Antibody Fv variants against ribosomal protein uL18

The target is the bacterial large ribosomal subunit protein uL18: MNQDKSIRRITRTRAKTKGTQERPRLSVFRSNKFIYGQIINDEKGNTLIGVSEKELSDKKMNKTEKAKELGKIIAGNAKKKKINKVVFDRGGYAYHGRVKAFAEGAREGGLDF

The starting Fv, numbered sequentially along each chain (H: heavy, L: light, target residues unprefixed), is: VH: QVQLQESGPGLVKPSETLSLTCTVSGFDISLYSWHWVRQAPGKGLEWLGVIGLLGSTEYNTPFTSRLTISVDTSKNQFSLKLSSVTAADTAVYYCARSQFLAFDHWGQGTLVTVSS VL: EIVLTQSPDFQSVTPKEKVTITCRASQSVEKFLHWYQQKPDQSPKLLIKHANILASGIPSRFSGSGSGTDFTLTINSLEAEDAATYYCQQTVDTPTTFGQGTKLEIK

The two are predicted to dock like this:
């Protein structure tokens, strides 16, 4: 098992996208069943906002549509908490498909990154 | 400070509709998912349903024909209606907020007794 | 529907001891498992979210571990105020479900 490459990739991502109180980290993650997003203050180690695809409780949208809606929702919640600027962390995922849709939704919702 | 408070009649006759309201203070109700959970005396927790971020609802299977959950954003409230109640519906009813799927705030709970 | 089975159903414990409560899911819930404490005549209170993250305001003697199907809640040095019923909950699937509960009493 070669954990060393996985650990280095994660470490480099964290160093590049570390969130602060003034510019927290917008993170996207895909589980086996749904996607979710978080806005994280890495200085305090806490999640400021977290939403998941499952919390949409929608049965009609496809996965890409849900990802975009999730991005819009997390941005709206961020705006209400006076969070306007973030550092986007795509994790280990390529920037396309649902990850891209999430980011586009977040920008449409007003997050600056 | 977020507070959730259930309100409604504590006694409901069989075959009638149980109607409860959860009043939310300190929070914009439109930012979260809102749940109803009940607990029969001496029993465990039973999830009834949720109203999600886009206003869509999901109900636990036994309740799909009897349960309605709705939201009134102008009053910062969400509600439960459970029709055709029986003694089996006697329970403490809780409203709860979820954030990132965890139920991080719960109401105080209100006992509803279904009795003639 | 995902069934959560807790062990033990009941435990009588001495203050200052370490207490372990387990929750087993009938299928993987990944890390979407949460723990609640319910004291008599009170509403549930979130203790641990997402398997191992301590909820706000919860003392550090509480911790959680596990992923997939097997989860543990640990109280490292039990205090008298910890006498309560503890529930696990999965939120990976609808309907969200709770374990049957574990009642802790103080000797």

All structures and outcomes here are computed predictions for the interface, not measurements.

The first candidate carries H:E58D, shortening a CDR-H2 glutamate that lies against S57 and hydrogen-bonds to it. Predicted binding is weaker, and the starting design remains the template. The aspartate leaves S57 and forms a salt bridge with K59, a trade that apparently costs more than it returns.

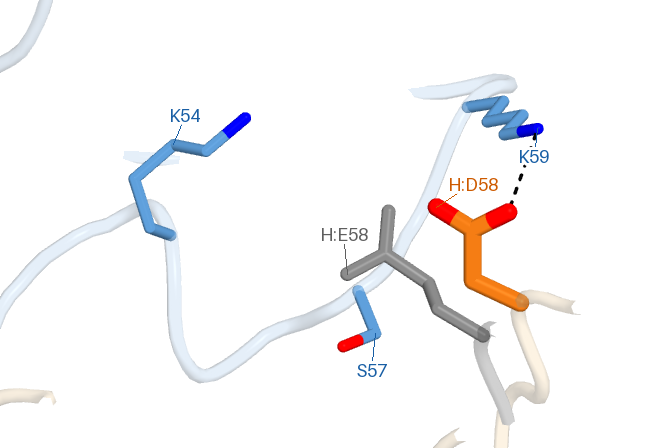
H:E58D near K54, S57 and K59, with the old side chain gray, the new one orange and target residues blue. The close-ups each come from a single predicted structure, whose polar contacts are dashed; the description keeps to bonds found in a majority of the models.

H:Q99E puts a charge on a CDR-H3 residue that only grazes L48, G50 and E55. The change is predicted to be beneficial and enters the template. The glutamate merely brushes E55, so direct contacts do not explain the gain.

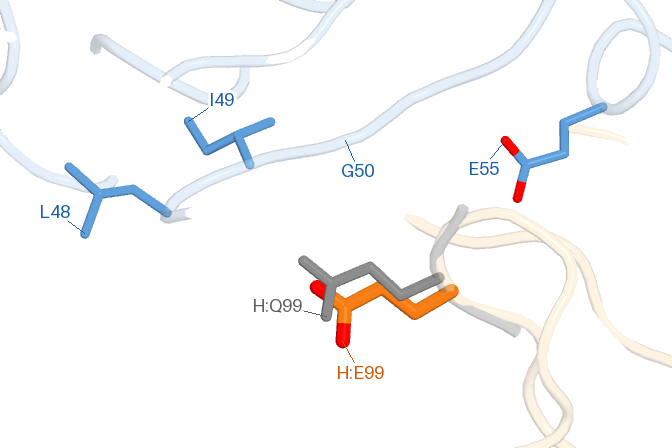
H:Q99E with target residues L48, I49, G50 and E55.

H:S33F replaces a small CDR-H1 serine, in faint contact with E55, with an aromatic ring. It is computed to be highly unfavorable and is dropped. The complex can no longer be modelled reliably, which suggests that there is too little room for a ring beside E55.

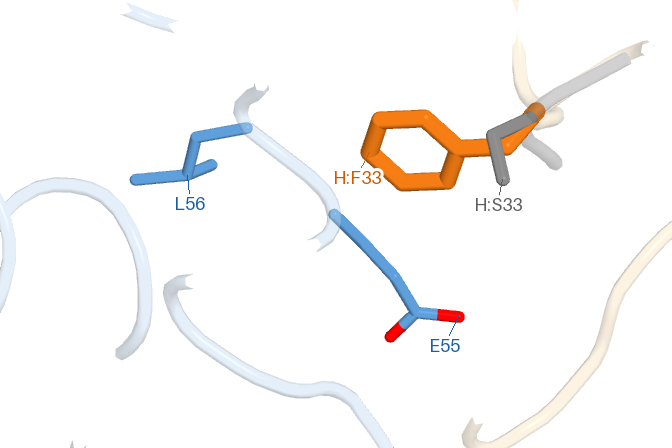
H:S33F laid onto the template's pose, near E55 and L56.

The next candidate pairs H:L101E with L:D93S. The leucine nestles among F34, S52, K54 and E55, its backbone hydrogen-bonded to E55, while the aspartate forms a salt bridge with K33. The modelled interaction gets far weaker, and the template stands. No dependable binding mode emerges. An acid next to E55 and the removal of K33's charged partner could each contribute.

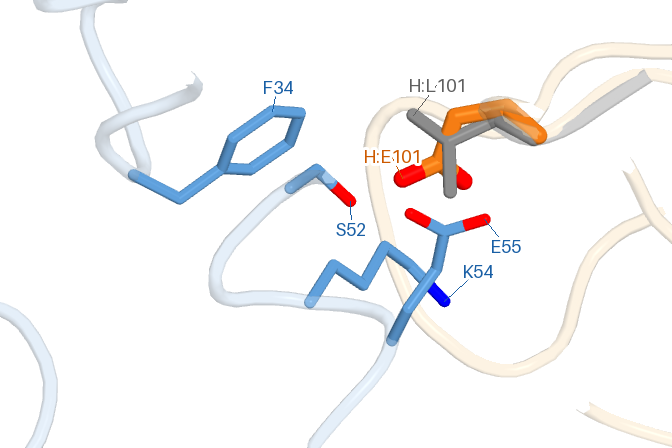
H:L101E laid onto the template's pose, among F34, S52, K54 and E55.

H:F100Y and H:L101I alter that leucine and its neighbor, a phenylalanine that covers Y36, Q38, G50, V51 and S52 and also bonds to E55 through its backbone. Though conservative, the pair is predicted to be severely deleterious and is discarded. The Fv's placement becomes uncertain. Perhaps this closely fitted loop cannot accommodate an added hydroxyl, a branch next to the backbone, or both.

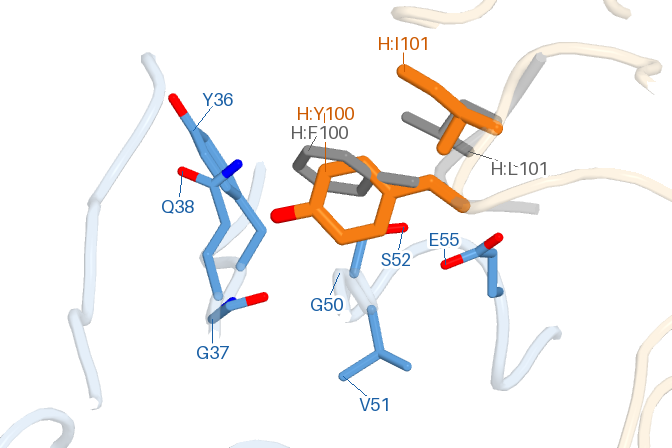
H:F100Y and H:L101I laid onto the template's pose, near Y36, Q38, V51, S52 and E55.

H:L101K, again at the leucine between F34 and E55, comes with L:F32T, which removes a ring resting on S31, F34 and Y36. Predicted binding is much weaker, and neither change is kept. With no trustworthy pose to inspect, plausible causes are the loss of nonpolar cover for the target's aromatic residues and a new positive charge near K54.

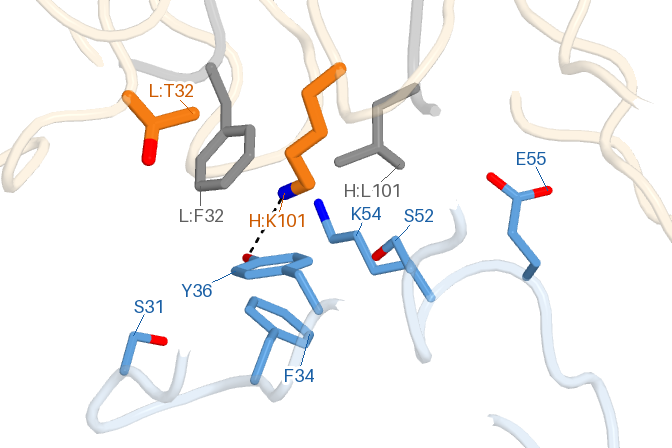
H:L101K and L:F32T with S31, F34, Y36, S52, K54 and E55.

H:S56T modifies a serine that skims L56, S57 and D58, and L:T94R replaces a threonine hydrogen-bonded to K54. Together they are predicted to be about neutral, leaving the template unchanged. The new threonine bonds to the backbone of L56 and S57, and the arginine to S57 and the backbone of K54. However, H:E58 loses its hold on S57, which may cancel the gains.

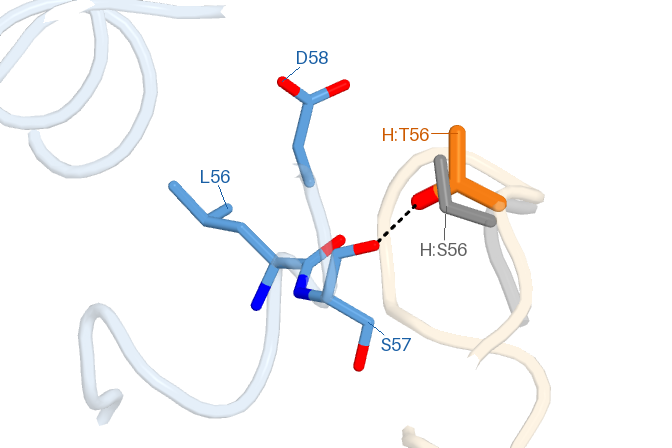
H:S56T beside L56, S57 and D58.

H:S56K revisits that loosely engaged serine, together with H:L31M at a CDR-H1 leucine that leans on K80. The modelled interaction gets stronger, and this candidate becomes the template. The lysine lies along S57 and forms a salt bridge with D58, while the methionine reaches both N77 and K80. Hydrogen bonds also appear from H:S30 to K80 and from L:E30 to S31, and H:L54 meets E69. Both the charge pairing and the broader helix contact may help, though their shares cannot be separated.

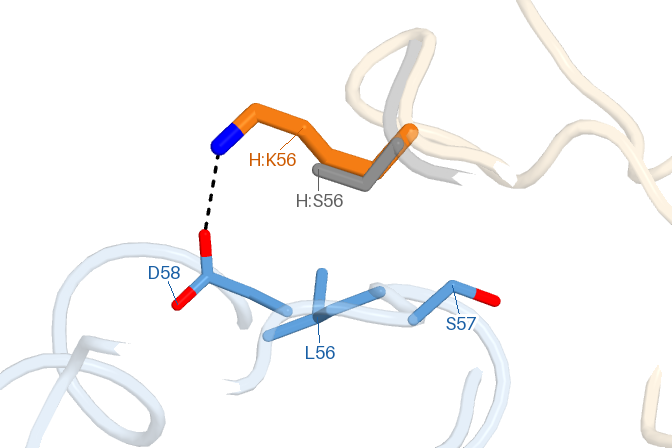
H:S56K beside L56, S57 and D58.

H:L53I moves the branch point of a CDR-H2 leucine that contacts V51, E55 and I73 and shares a backbone-to-backbone hydrogen bond with E55. It is predicted to diminish binding, so leucine stays. Isoleucine preserves the backbone bond and the I73 contact but no longer fits against V51 and E55, and the bond from L:E30 to S31 disappears. Shape seems to matter here beyond hydrophobicity.

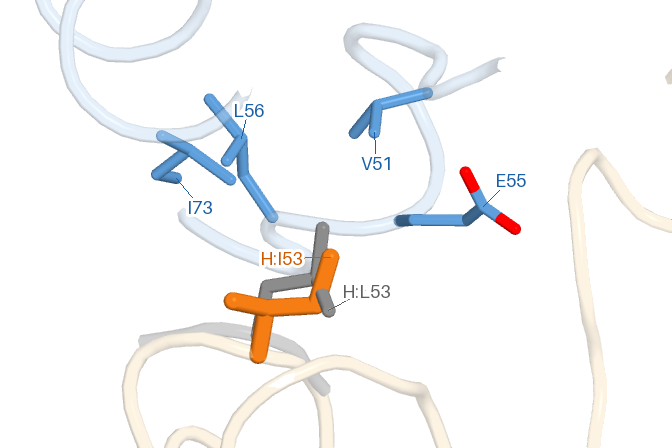
H:L53I among V51, E55, L56 and I73.

H:F100I exchanges the ring spanning Y36, Q38 and G50 through S52 for an aliphatic group, while L:V92H replaces a valine lying against K33. The combination is computed to be unfavorable and is set aside. Histidine still meets K33, and isoleucine keeps all the ring's partners except S52. H:S98 gains a hydrogen bond to E55 and H:M31 reaches K81, but H:L54 parts from I73 and L:E30 loses its bond to S31. The losses presumably outweigh the additions.

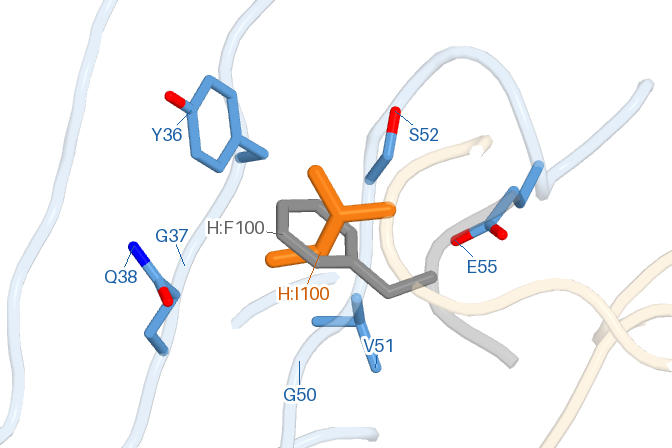
H:F100I with Y36, Q38, G50, V51, S52 and E55.

H:M31Y and H:G52L enlarge the methionine on N77 and K80 and a glycine just within reach of E55 and S57. Predicted binding is far weaker, and the template is retained. Tyrosine adds K81 and leucine presses on K54 and E55, but H:K56 and H:E58 no longer sit snugly on S57, and H:S30 loses its bond to K80. The added bulk probably displaces neighboring contacts.

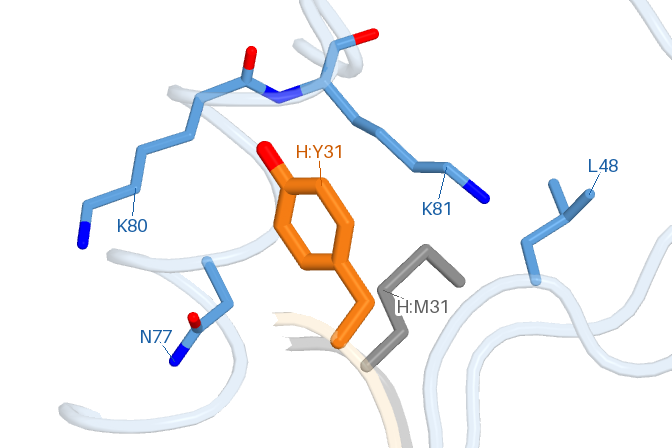
H:M31Y near L48, N77, K80 and K81, with the template laid onto the candidate's pose.

Another candidate combines H:S33A with H:F100I and L:V92H. In the template, the serine scarcely meets E55, the phenylalanine covers the strands around Y36 and V51, and the valine touches K33. This set is predicted to boost binding, and all three changes enter the template. Alanine settles against E55, H:E99 contacts G50, and H:L54 keeps I73, while the isoleucine and histidine make the same contacts as in their earlier pairing. Since that pair was unfavorable on the same template, H:S33A makes the difference in this background. Its methyl group likely suits the aliphatic part of E55 better than a hydroxyl does, without the bulk of a ring.

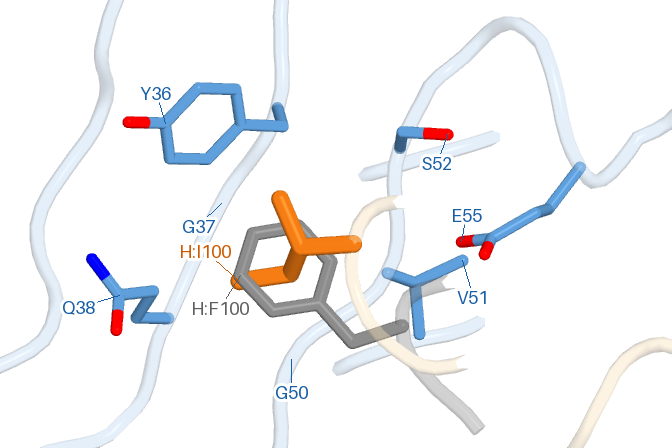
H:F100I near Y36, G37, Q38, G50, V51, S52 and E55.

H:L101N and L:E30Q place amides at the leucine bridging F34, S52, K54 and E55 and at a glutamate that touches S31 and bonds to the backbone of N32. The modelled interaction gets much weaker, so neither is adopted. Asparagine hydrogen-bonds to S52 and keeps the backbone bond to E55, but forfeits the leucine's packing. Glutamine lets go of N32, and L:K31 loses its contact with F29 and its bond to Y36. New polar bonds seem a poor substitute for this lost surface.

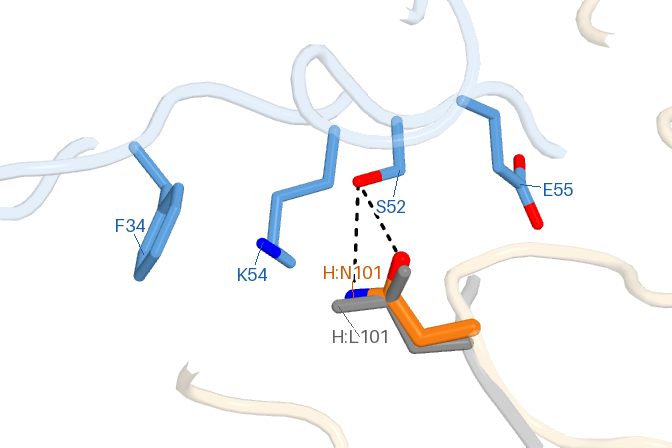
H:L101N among F34, S52, K54 and E55.

H:L53F, H:E99V and L:T91S change the leucine on V51 and E55, the glutamate on G50, and a threonine at the fringe of K54. They are predicted to be strongly deleterious together and are not carried forward. Phenylalanine adds L56 and I73, and the other two keep their contacts. Yet the salt bridge from H:K56 to D58 breaks, and L:K31 loses F29 and its bond to Y36. The ring may shift the Fv, and removing the previously beneficial glutamate may also cost something.

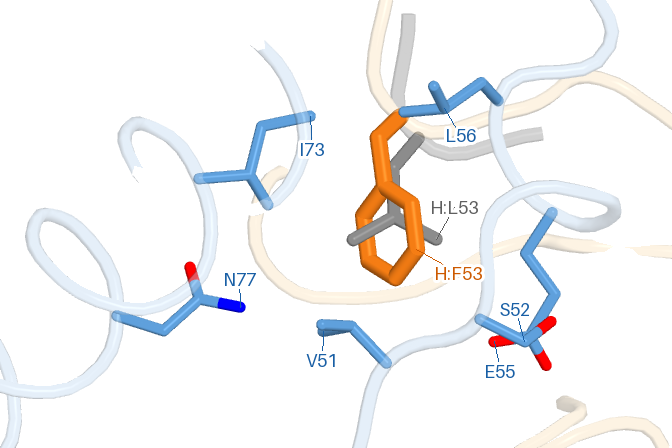
H:L53F with V51, E55, L56, I73 and N77.

L:A51G removes a methyl group from a CDR-L2 residue with no lasting target contact. Predicted binding is essentially unchanged, and the template keeps alanine. Glycine does not engage the target either, which probably explains the indifference.

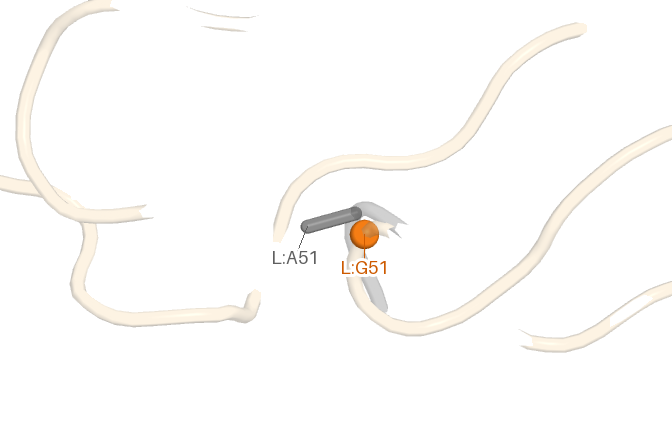
L:A51G, with no target residue close enough to be drawn.

H:G52L, H:E58D and L:K31R alter the glycine bordering E55 through S57, the glutamate that bonds to S57 and touches K59, and the lysine that rests on F29 and bonds to Y36. The result is computed to be very unfavorable, and the template holds. Leucine meets E55, but neither aspartate nor arginine keeps a steady contact. Although the CDR-L3 backbone gains bonds to K54, H:A33 leaves E55, and K80 loses its salt bridge with H:D28 and its contact with H:M31. Crowding by H:L52 is again a possible cause, but it is never tested alone.

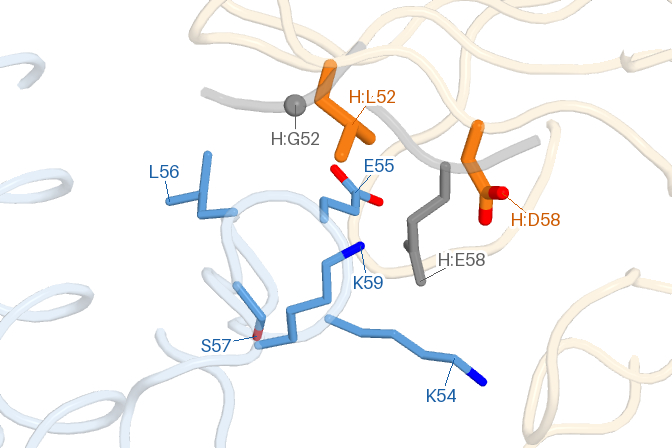
H:G52L and H:E58D near K54, E55, L56, S57 and K59.

The best design carries H:L31M, H:S33A, H:S56K, H:Q99E, H:F100I and L:V92H, and its predicted binding is far stronger than that of the starting Fv. Its sequence is: VH: QVQLQESGPGLVKPSETLSLTCTVSGFDISMYAWHWVRQAPGKGLEWLGVIGLLGKTEYNTPFTSRLTISVDTSKNQFSLKLSSVTAADTAVYYCARSEILAFDHWGQGTLVTVSS VL: EIVLTQSPDFQSVTPKEKVTITCRASQSVEKFLHWYQQKPDQSPKLLIKHANILASGIPSRFSGSGSGTDFTLTINSLEAEDAATYYCQQTHDTPTTFGQGTKLEIK

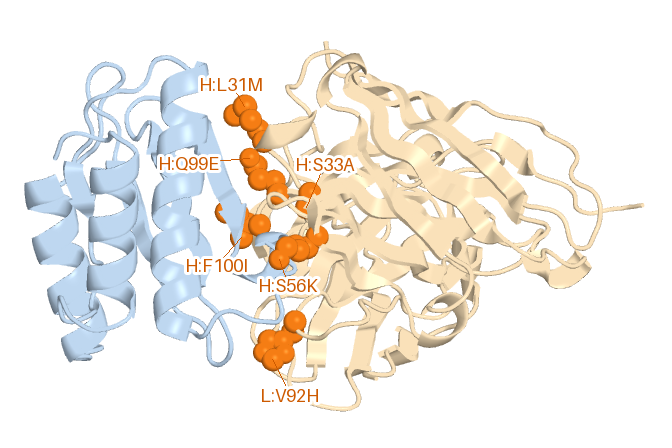
The final complex, with the target pale blue, the binder pale orange and side chains that differ from the start as orange spheres.

The predictions favor a binder centered on E55 and the adjoining strands, with backbone hydrogen bonds to E55 from H:L53, H:I100 and H:L101. Leucine is preferred at H:53 and H:101, although every replacement at H:101 comes with another change. H:100 suits a hydrophobic group, with no evidence that isoleucine itself beats phenylalanine. Nearby, a small alanine is favored at H:33 and glutamate at H:99.

Around this core, the favored design pairs H:D28 with K80, H:K56 with D58 and L:D93 with K33. It also has a glutamate at H:58 long enough to hold S57, methionine at H:31 along the helix, and L:E30, L:K31 and L:F32 across the stretch from F29 to Y36. The predictions argue against bulk at H:33 and probably H:52, against polar or charged groups at H:101, and against new contacts gained by dislodging established ones.